The target is a NUDIX hydrolase from an unclassified Rathayibacter, possibly a single domain of it: MRKGSDALGAKPLLQLCCAAKCIDLDGNILLIKRSKEPRKGAWSLPGGRIEPGETASDAAARELLEETGIVASRLKFHGISEYFDPRFHLVVLVYEVLSWSGVASQGDDALLTDWVKPDALCRLDHTEDLLRDALH

The starting design is a 63-residue minibinder: MSEEEIYEMKMVVRVIMKRNWPDASEEDFELFDKIVEKEAKSGLSFQETLDKIIKKIDEYIEQ

Computed backbone of the complex, before any changes:
């Protein structure tokens, strides 16, 4: 039986989220350190909830700018990643950022960001399912 | 909803079906692709449309 509350009538509400995948010319991925649950403190793609009145791609661009200072000019839908546990059900629409401007913030403790080589992910606490789905 | 949003919703719905309805057939997936297309014309937001379709998935599972 699947773990969850189906038989008991309660399960976490589905939350639609977005994520932005920027890969630079060297193949490094732009990551941020999550400030919210689930997985607070883990490294992940820039992203967040989709707000009323915006598309998922607009939300991905907005979150990228807010969290990193990067201005996306072209995005393409990449795929879906799902996070599910007893308290959270996130469905994340992942967008590849095909072109952008600006320099990501570095050393800003309020908004930790880093360009990370894919091989280095194993040395970071990171959102494994999301990054696997985004890189696949 | 735009054609891009309809495609995205089909992908979201298929992910949800794979989790909640592991025995769904390809015919079930194709049925829900068509349900997404129909519901996309309702004038509801993406979230409202998705919520409605999730309820339909639950109903089909309970049959």
């Amino acid at each position: 039986m699947r773990k969850g509350s189906d038989a008991l009538g309660a399960k976490p509400l589905l939350q639609l989220c977005c994520a932005a995948k920027c890969i630079d010319l060297d193949g490094n991925i732009l990551l941020i350190k999550r400030s919210k649950e689930p997985r607070k403190g883990a490294w992940s793609l820039p992203g967040g909830r989709i707000e009323p009145g915006e598309t998922a791609s607009d939300a991905a661009a907005r979150e990228l700018l807010e969290e990193t200072g990067i201005v996306a000019s072209r995005l393409k839908f990449h795929g879906i990643s799902e996070y599910f546990d007893p308290r959270f059900h996130l469905v994340v629409l992942v967008y590849e950022v095909l072109s952008w401007s600006g320099v990501a913030s570095q050393g800003d403790d309020a908004l930790l960001t880093d360009w990370v080589k894919p091989d280095a992910l194993c040395r970071l606490d990171h959102t494994e399912d999301l990054l696997r789905d985004a890189l696949h | 909803m735009s054609e891009e949003e309809i495609y995205e919703m089909k992908m979201v719905v298929r992910v949800i079906m794979k989790r909640n309805w592991p025995d769904a057939s390809e015919e079930d997936f194709e049925l829900f692709d068509k349900i997404v297309e129909k519901e996309a014309k309702s004038g509801l937001s993406f979230q409202e449309t998705l919520d409605k379709i999730i309820k339909k998935i639950d109903e089909y599972i309970e049959q």

The site is a largely hydrophobic stretch of the target's strands, including Leu16, Phe77, Ile80, Val91, Leu93 and Tyr95, along with acidic Glu82 and loop residues such as Leu14 and Thr55. The binder meets it with helices 1 and 3.

Every structure and change in binding here comes from computation, with nothing measured. Each design makes swaps in the binder and is compared with the working design, the best so far.

## Design 1: positions 5 and 46

Problem: What happens with lysine in place of Glu5 and asparagine in place of Phe46?

Solution: The predicted loss is large, with no reliable pose. Glu5 lay against target Thr55, and Phe46 against target Leu16. Reversing a charge or removing a hydrophobic ring could each be responsible.

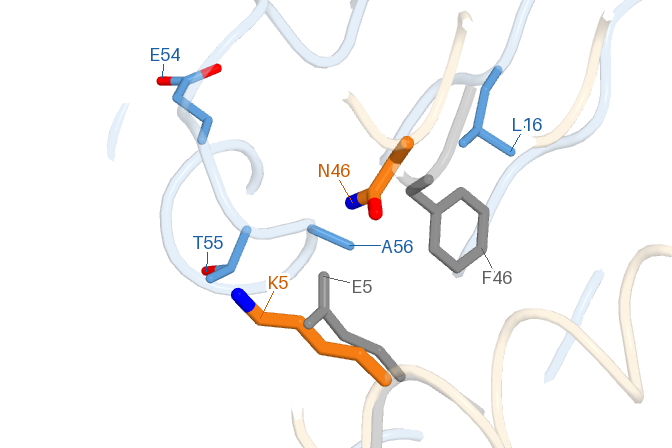
Lys5 and Asn46 near target Leu16, Glu54, Thr55 and Ala56, with old side chains gray, new ones orange and target residues blue. These views use one predicted model apiece and draw its polar contacts as dashes; the description keeps to bonds found in a majority of the models.

## Design 2: positions 8 and 16

Problem: How does the binder fare with glutamine in place of Glu8 and threonine in place of Ile16?

Solution: The pair is predicted to be very damaging. Gln8 keeps the hydrogen bond to target Tyr95 but packs less against that residue. Smaller, polar Thr16 only grazes target Leu14, and binder Val12 loses target Leu93. Thinner hydrophobic packing may be the cause.

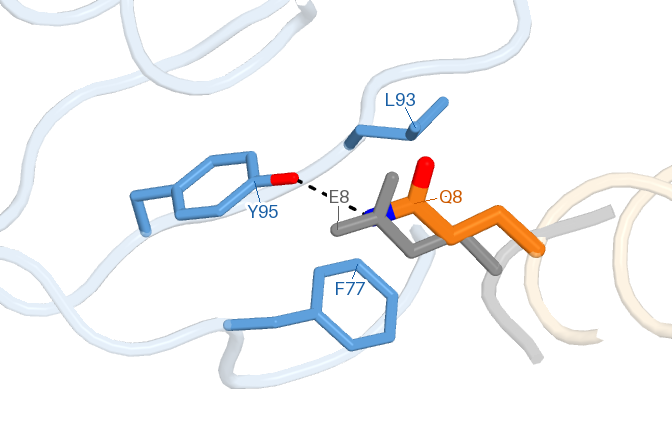
Glutamine in place of Glu8, with target Phe77, Leu93 and Tyr95.

## Design 3: positions 4 and 47

Problem: What about methionine in place of Glu4 and phenylalanine in place of Gln47?

Solution: A large loss is predicted, and the binder's placement becomes uncertain. Glu4 hardly reached target Tyr95, while Gln47 rested on target Leu16. A ring might crowd that spot, though neither swap is tested alone.

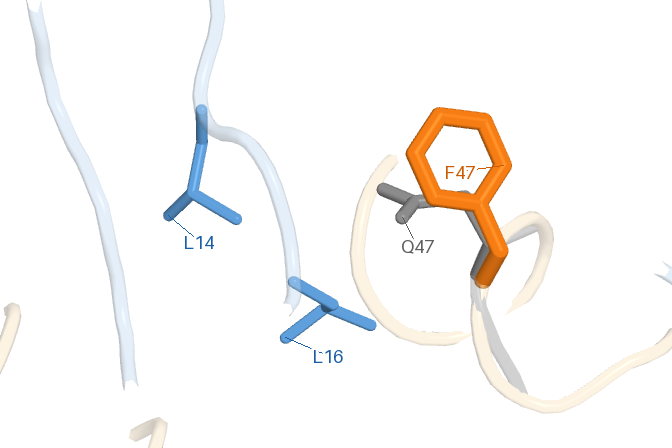
Phe47, overlaid on the earlier pose, with target Leu14 and Leu16.

## Design 4: positions 4 and 50

Problem: What follows from phenylalanine in place of Glu4 and arginine in place of Leu50?

Solution: This is a heavy predicted loss, without a dependable pose. Leu50 packed against target Leu16, a greasy neighbour that probably suits a long, charged arginine poorly. The new ring at position 4 may also contribute.

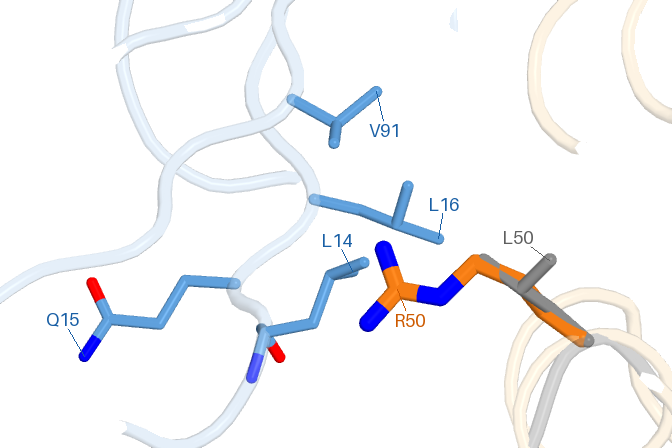
Arg50, overlaid on the earlier pose, with target Leu14, Gln15, Leu16 and Val91.

## Design 5: position 47

Problem: What does valine in place of Gln47 do?

Solution: It gives a predicted gain and enters the working design. Where glutamine met target Leu16, valine meets target Ile50, plausibly a good match for a compact hydrophobe. Binder Val12, Arg19 and Ile54 pick up target Leu16, His89 and Leu14 respectively, while binder Ile16 lets go of Leu14.

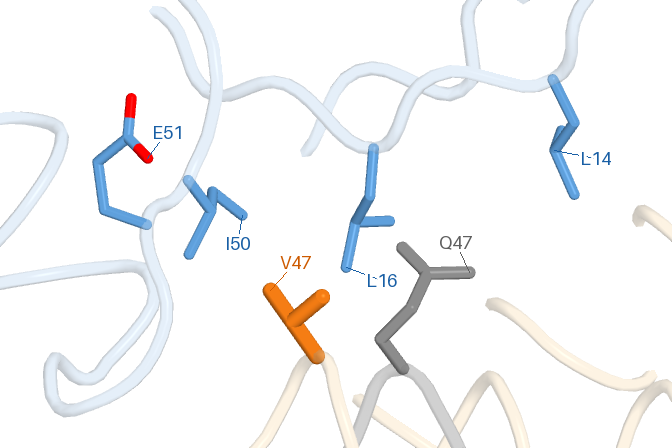
Valine in place of Gln47, with target Leu14, Leu16, Ile50 and Glu51.

## Design 6: positions 12 and 48

Problem: What comes of proline in place of Val12 and alanine in place of Glu48?

Solution: Predicted binding falls sharply, and no clear pose emerges. Val12 nestled among target Leu16, Ile80, Val91 and Leu93, whereas Glu48 just brushed target Pro52. Proline is the likelier culprit, since it disrupts a helix's backbone hydrogen bonding.

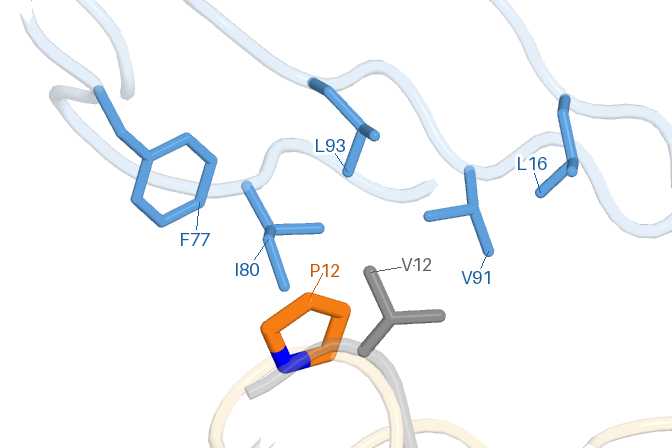
Proline in place of Val12, with target Leu16, Phe77, Ile80, Val91 and Leu93.

## Design 7: positions 5 and 58

Problem: How about tyrosine in place of Glu5 and threonine in place of Asp58?

Solution: Together they are predicted to be severely damaging, leaving the pose unresolved. Tyrosine adds bulk where Glu5 met target Thr55, and threonine cannot form Asp58's salt bridge with target Arg2. Their effects cannot be separated.

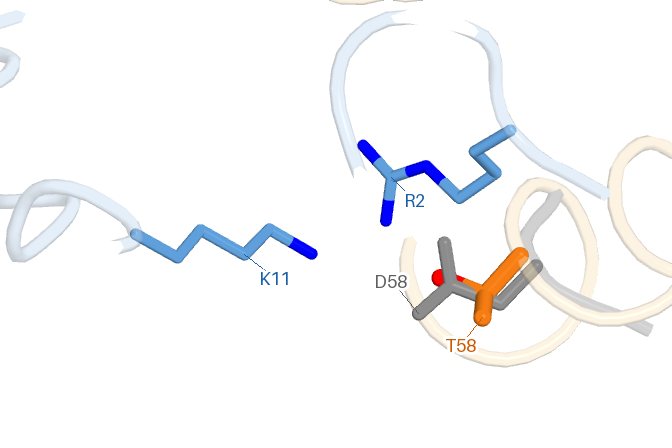
Thr58, overlaid on the earlier pose, with target Arg2 and Lys11.

## Design 8: position 54

Problem: What is the effect of asparagine in place of Ile54?

Solution: The swap is predicted to be advantageous and joins Val47 in the working design. Asparagine only skims target Leu14, which isoleucine packed against. Binder Ile16 regains Leu14 and Phe46 reaches target Leu93, though Val15 loses target Ile80. The benefit may come from this resettling.

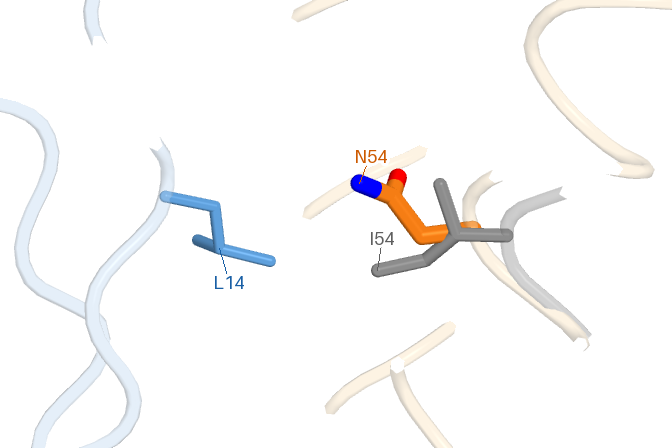
Asparagine in place of Ile54, with target Leu14.

## Design 9: positions 50 and 62

Problem: What happens with glycine in place of Leu50 and asparagine in place of Glu62?

Solution: The result is a predicted gain, and both swaps are kept. Gly50 gives up most contact with target Leu16, while position 62 goes from packing on target Gly4 to grazing Asp6. Binder Val12 and Phe46 also leave Leu16, but Phe46 gains target Ile50 and Ala56, and Val15 gains target Val91. Less bulk may let helix 3 reseat, though neither swap can take sole credit.

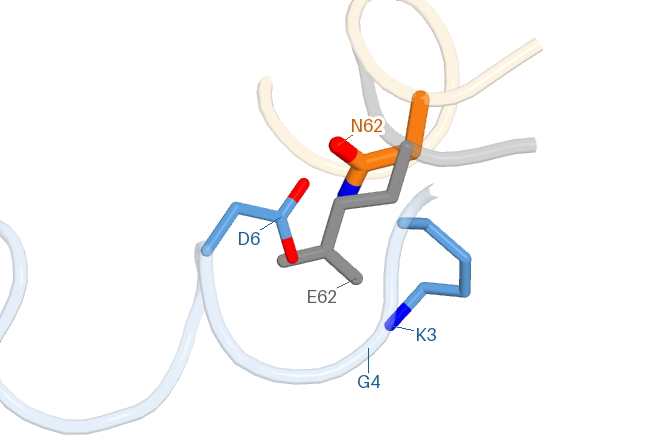
Asparagine in place of Glu62, with target Lys3, Gly4 and Asp6.

## Design 10: position 5

Problem: What does leucine in place of Glu5 do?

Solution: It brings a large predicted loss. Leucine still lies against target Thr55, but binder Phe46 loses target Ala56, and Val47 loses target Leu16 and Pro52. A hydrophobe beside this polar loop residue may unsettle the neighbouring packing.

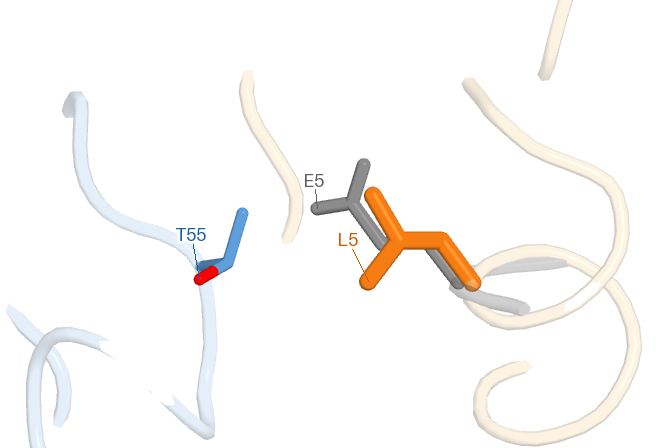
Leucine in place of Glu5, with target Thr55.

## Design 11: positions 16 and 51

Problem: What about histidine in place of Ile16 and tyrosine in place of Asp51?

Solution: The combination is predicted to be highly damaging. His16 still meets target Leu14. Asp51 scarcely touched that leucine, whereas Tyr51 covers target Leu14, Gln15 and Leu16, hydrogen bonding to the Leu16 backbone. However, binder Val15, Arg19 and Glu48 lose target Val91, His89 and Pro52 respectively, so the local additions may cost fit elsewhere.

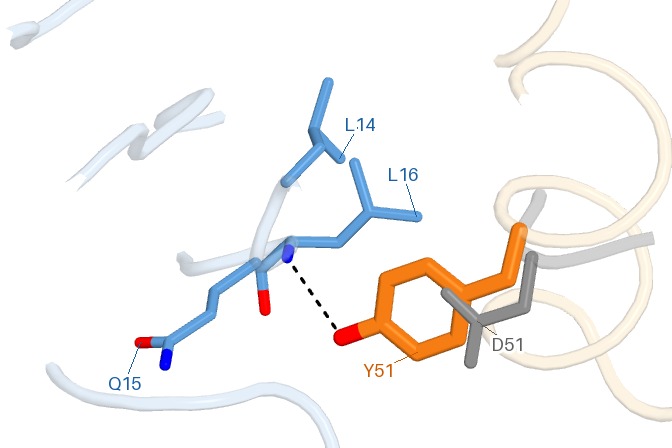
Tyrosine in place of Asp51, with target Leu14, Gln15 and Leu16.

## Design 12: position 62

Problem: How does histidine in place of Asn62 fare?

Solution: Predicted binding is essentially unchanged, so Asn62 stays. Histidine trades a glancing touch on target Asp6 for packing on target Met1 and Arg2. Chain ends are often mobile, which may make such contacts worth little.

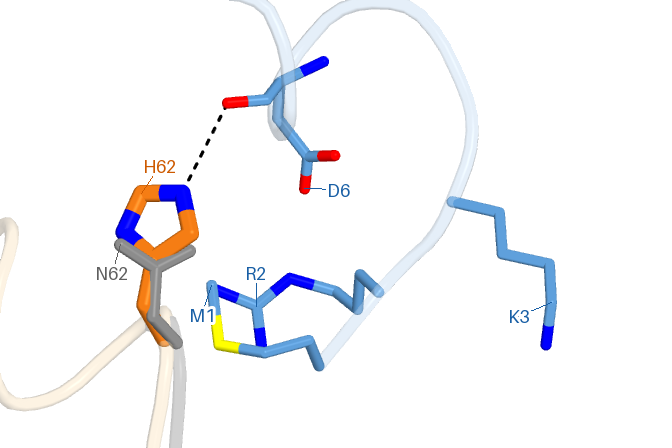
Histidine in place of Asn62, with target Met1, Arg2, Lys3 and Asp6.

## Design 13: positions 7 and 8

Problem: What follows from phenylalanine in place of Tyr7 and glutamine in place of Glu8?

Solution: The pair is predicted to be tolerated, with no gain, and is not kept. Phe7 eases off target Phe77, while Gln8 still packs on target Phe77 and Leu93 and hydrogen bonds to Tyr95. Binder Met11 gains target Ile80, and Phe46 loses target Ala56. The charge at position 8 seems dispensable, casting suspicion on Thr16 in design 2.

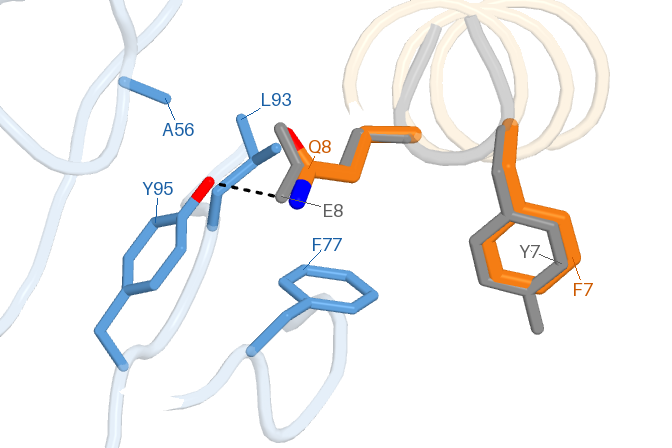
Phe7 and Gln8, with target Ala56, Phe77, Leu93 and Tyr95.

## Design 14: position 5

Problem: What is the effect of asparagine in place of Glu5?

Solution: The prediction is neutral, and Glu5 remains. Shorter asparagine hardly reaches target Thr55, and binder Glu48 slips off target Pro52. Given leucine's result, polarity may matter more here than charge or close packing.

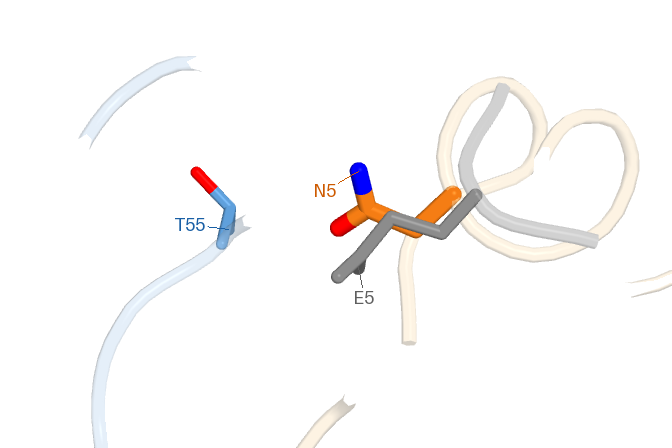
Asparagine in place of Glu5, with target Thr55.

## Design 15: positions 8 and 46

Problem: What comes of threonine in place of Glu8 and leucine in place of Phe46?

Solution: The predicted loss is steep, with no trustworthy pose. Threonine may be too short to hydrogen bond to target Tyr95, and leucine may not span target Ile50, Ala56 and Leu93 as the ring did. Either could explain it.

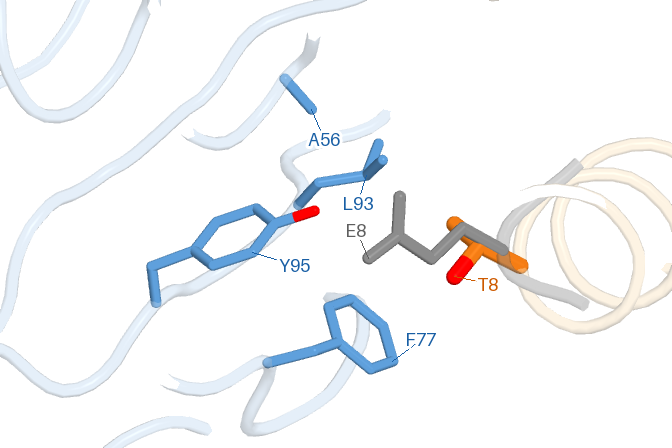
Threonine in place of Glu8, with target Ala56, Phe77, Leu93 and Tyr95.

## Design 16: position 58

Problem: What happens with glutamate in place of Asp58?

Solution: It is predicted to be tolerated but no better, so Asp58 stays. The aspartate's salt bridge, by now with target Lys11, disappears, and glutamate finds no lasting partner. Binder Met11 gains target Ile80. The bridge appears to be optional.

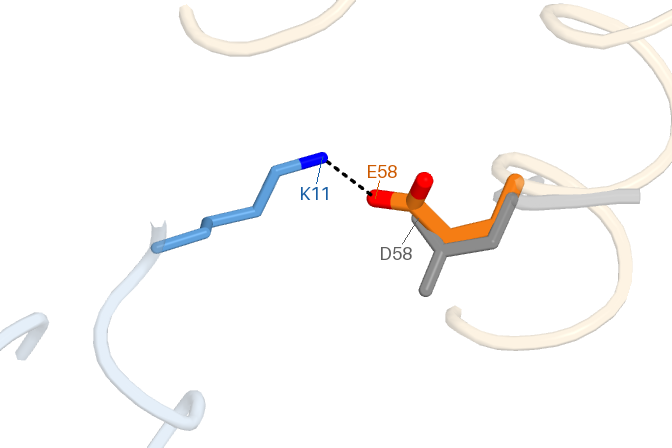
Glutamate in place of Asp58, with target Lys11.

## What this target wants

The best overall is design 9, carrying Val47, Gly50, Asn54 and Asn62, with a confidently modelled interface and a large predicted gain over the start: MSEEEIYEMKMVVRVIMKRNWPDASEEDFELFDKIVEKEAKSGLSFVETGDKINKKIDEYINQ

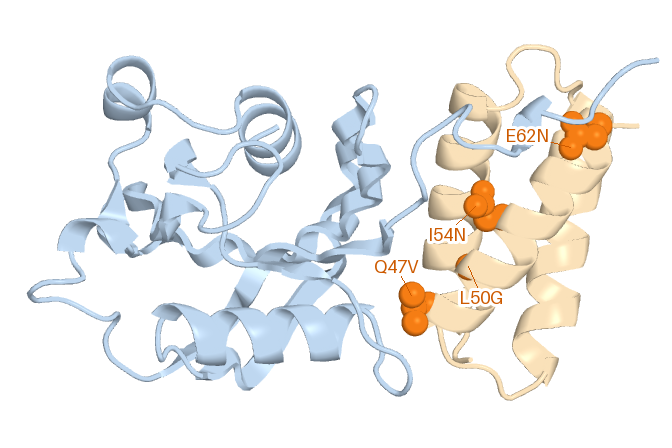
The final complex, with the target pale blue, the binder pale orange and side chains changed from the start as orange spheres.

On helix 1, the predictions favor hydrophobic Val12, Val15 and Ile16 against target Ile80, Val91, Leu93 and Leu14, with glutamate or glutamine at position 8 hydrogen bonding to target Tyr95. Arg19, never swapped, forms a salt bridge with target Glu82. Position 5 does best with a polar residue such as glutamate or asparagine.

On helix 3, they favor the Phe46 ring against target Ile50, Ala56 and Leu93, compact Val47 between target Leu16 and Pro52, and asparagine over isoleucine at position 54. Glycine suits position 50, at least when paired with Asn62, while positions 58 and 62 allow some variation.

The predictions argue against leucine at position 5 and, on evidence from paired swaps only, against proline at 12, polar residues at 16, losing the ring at 46, and bulky replacements at 47, 50 or 51.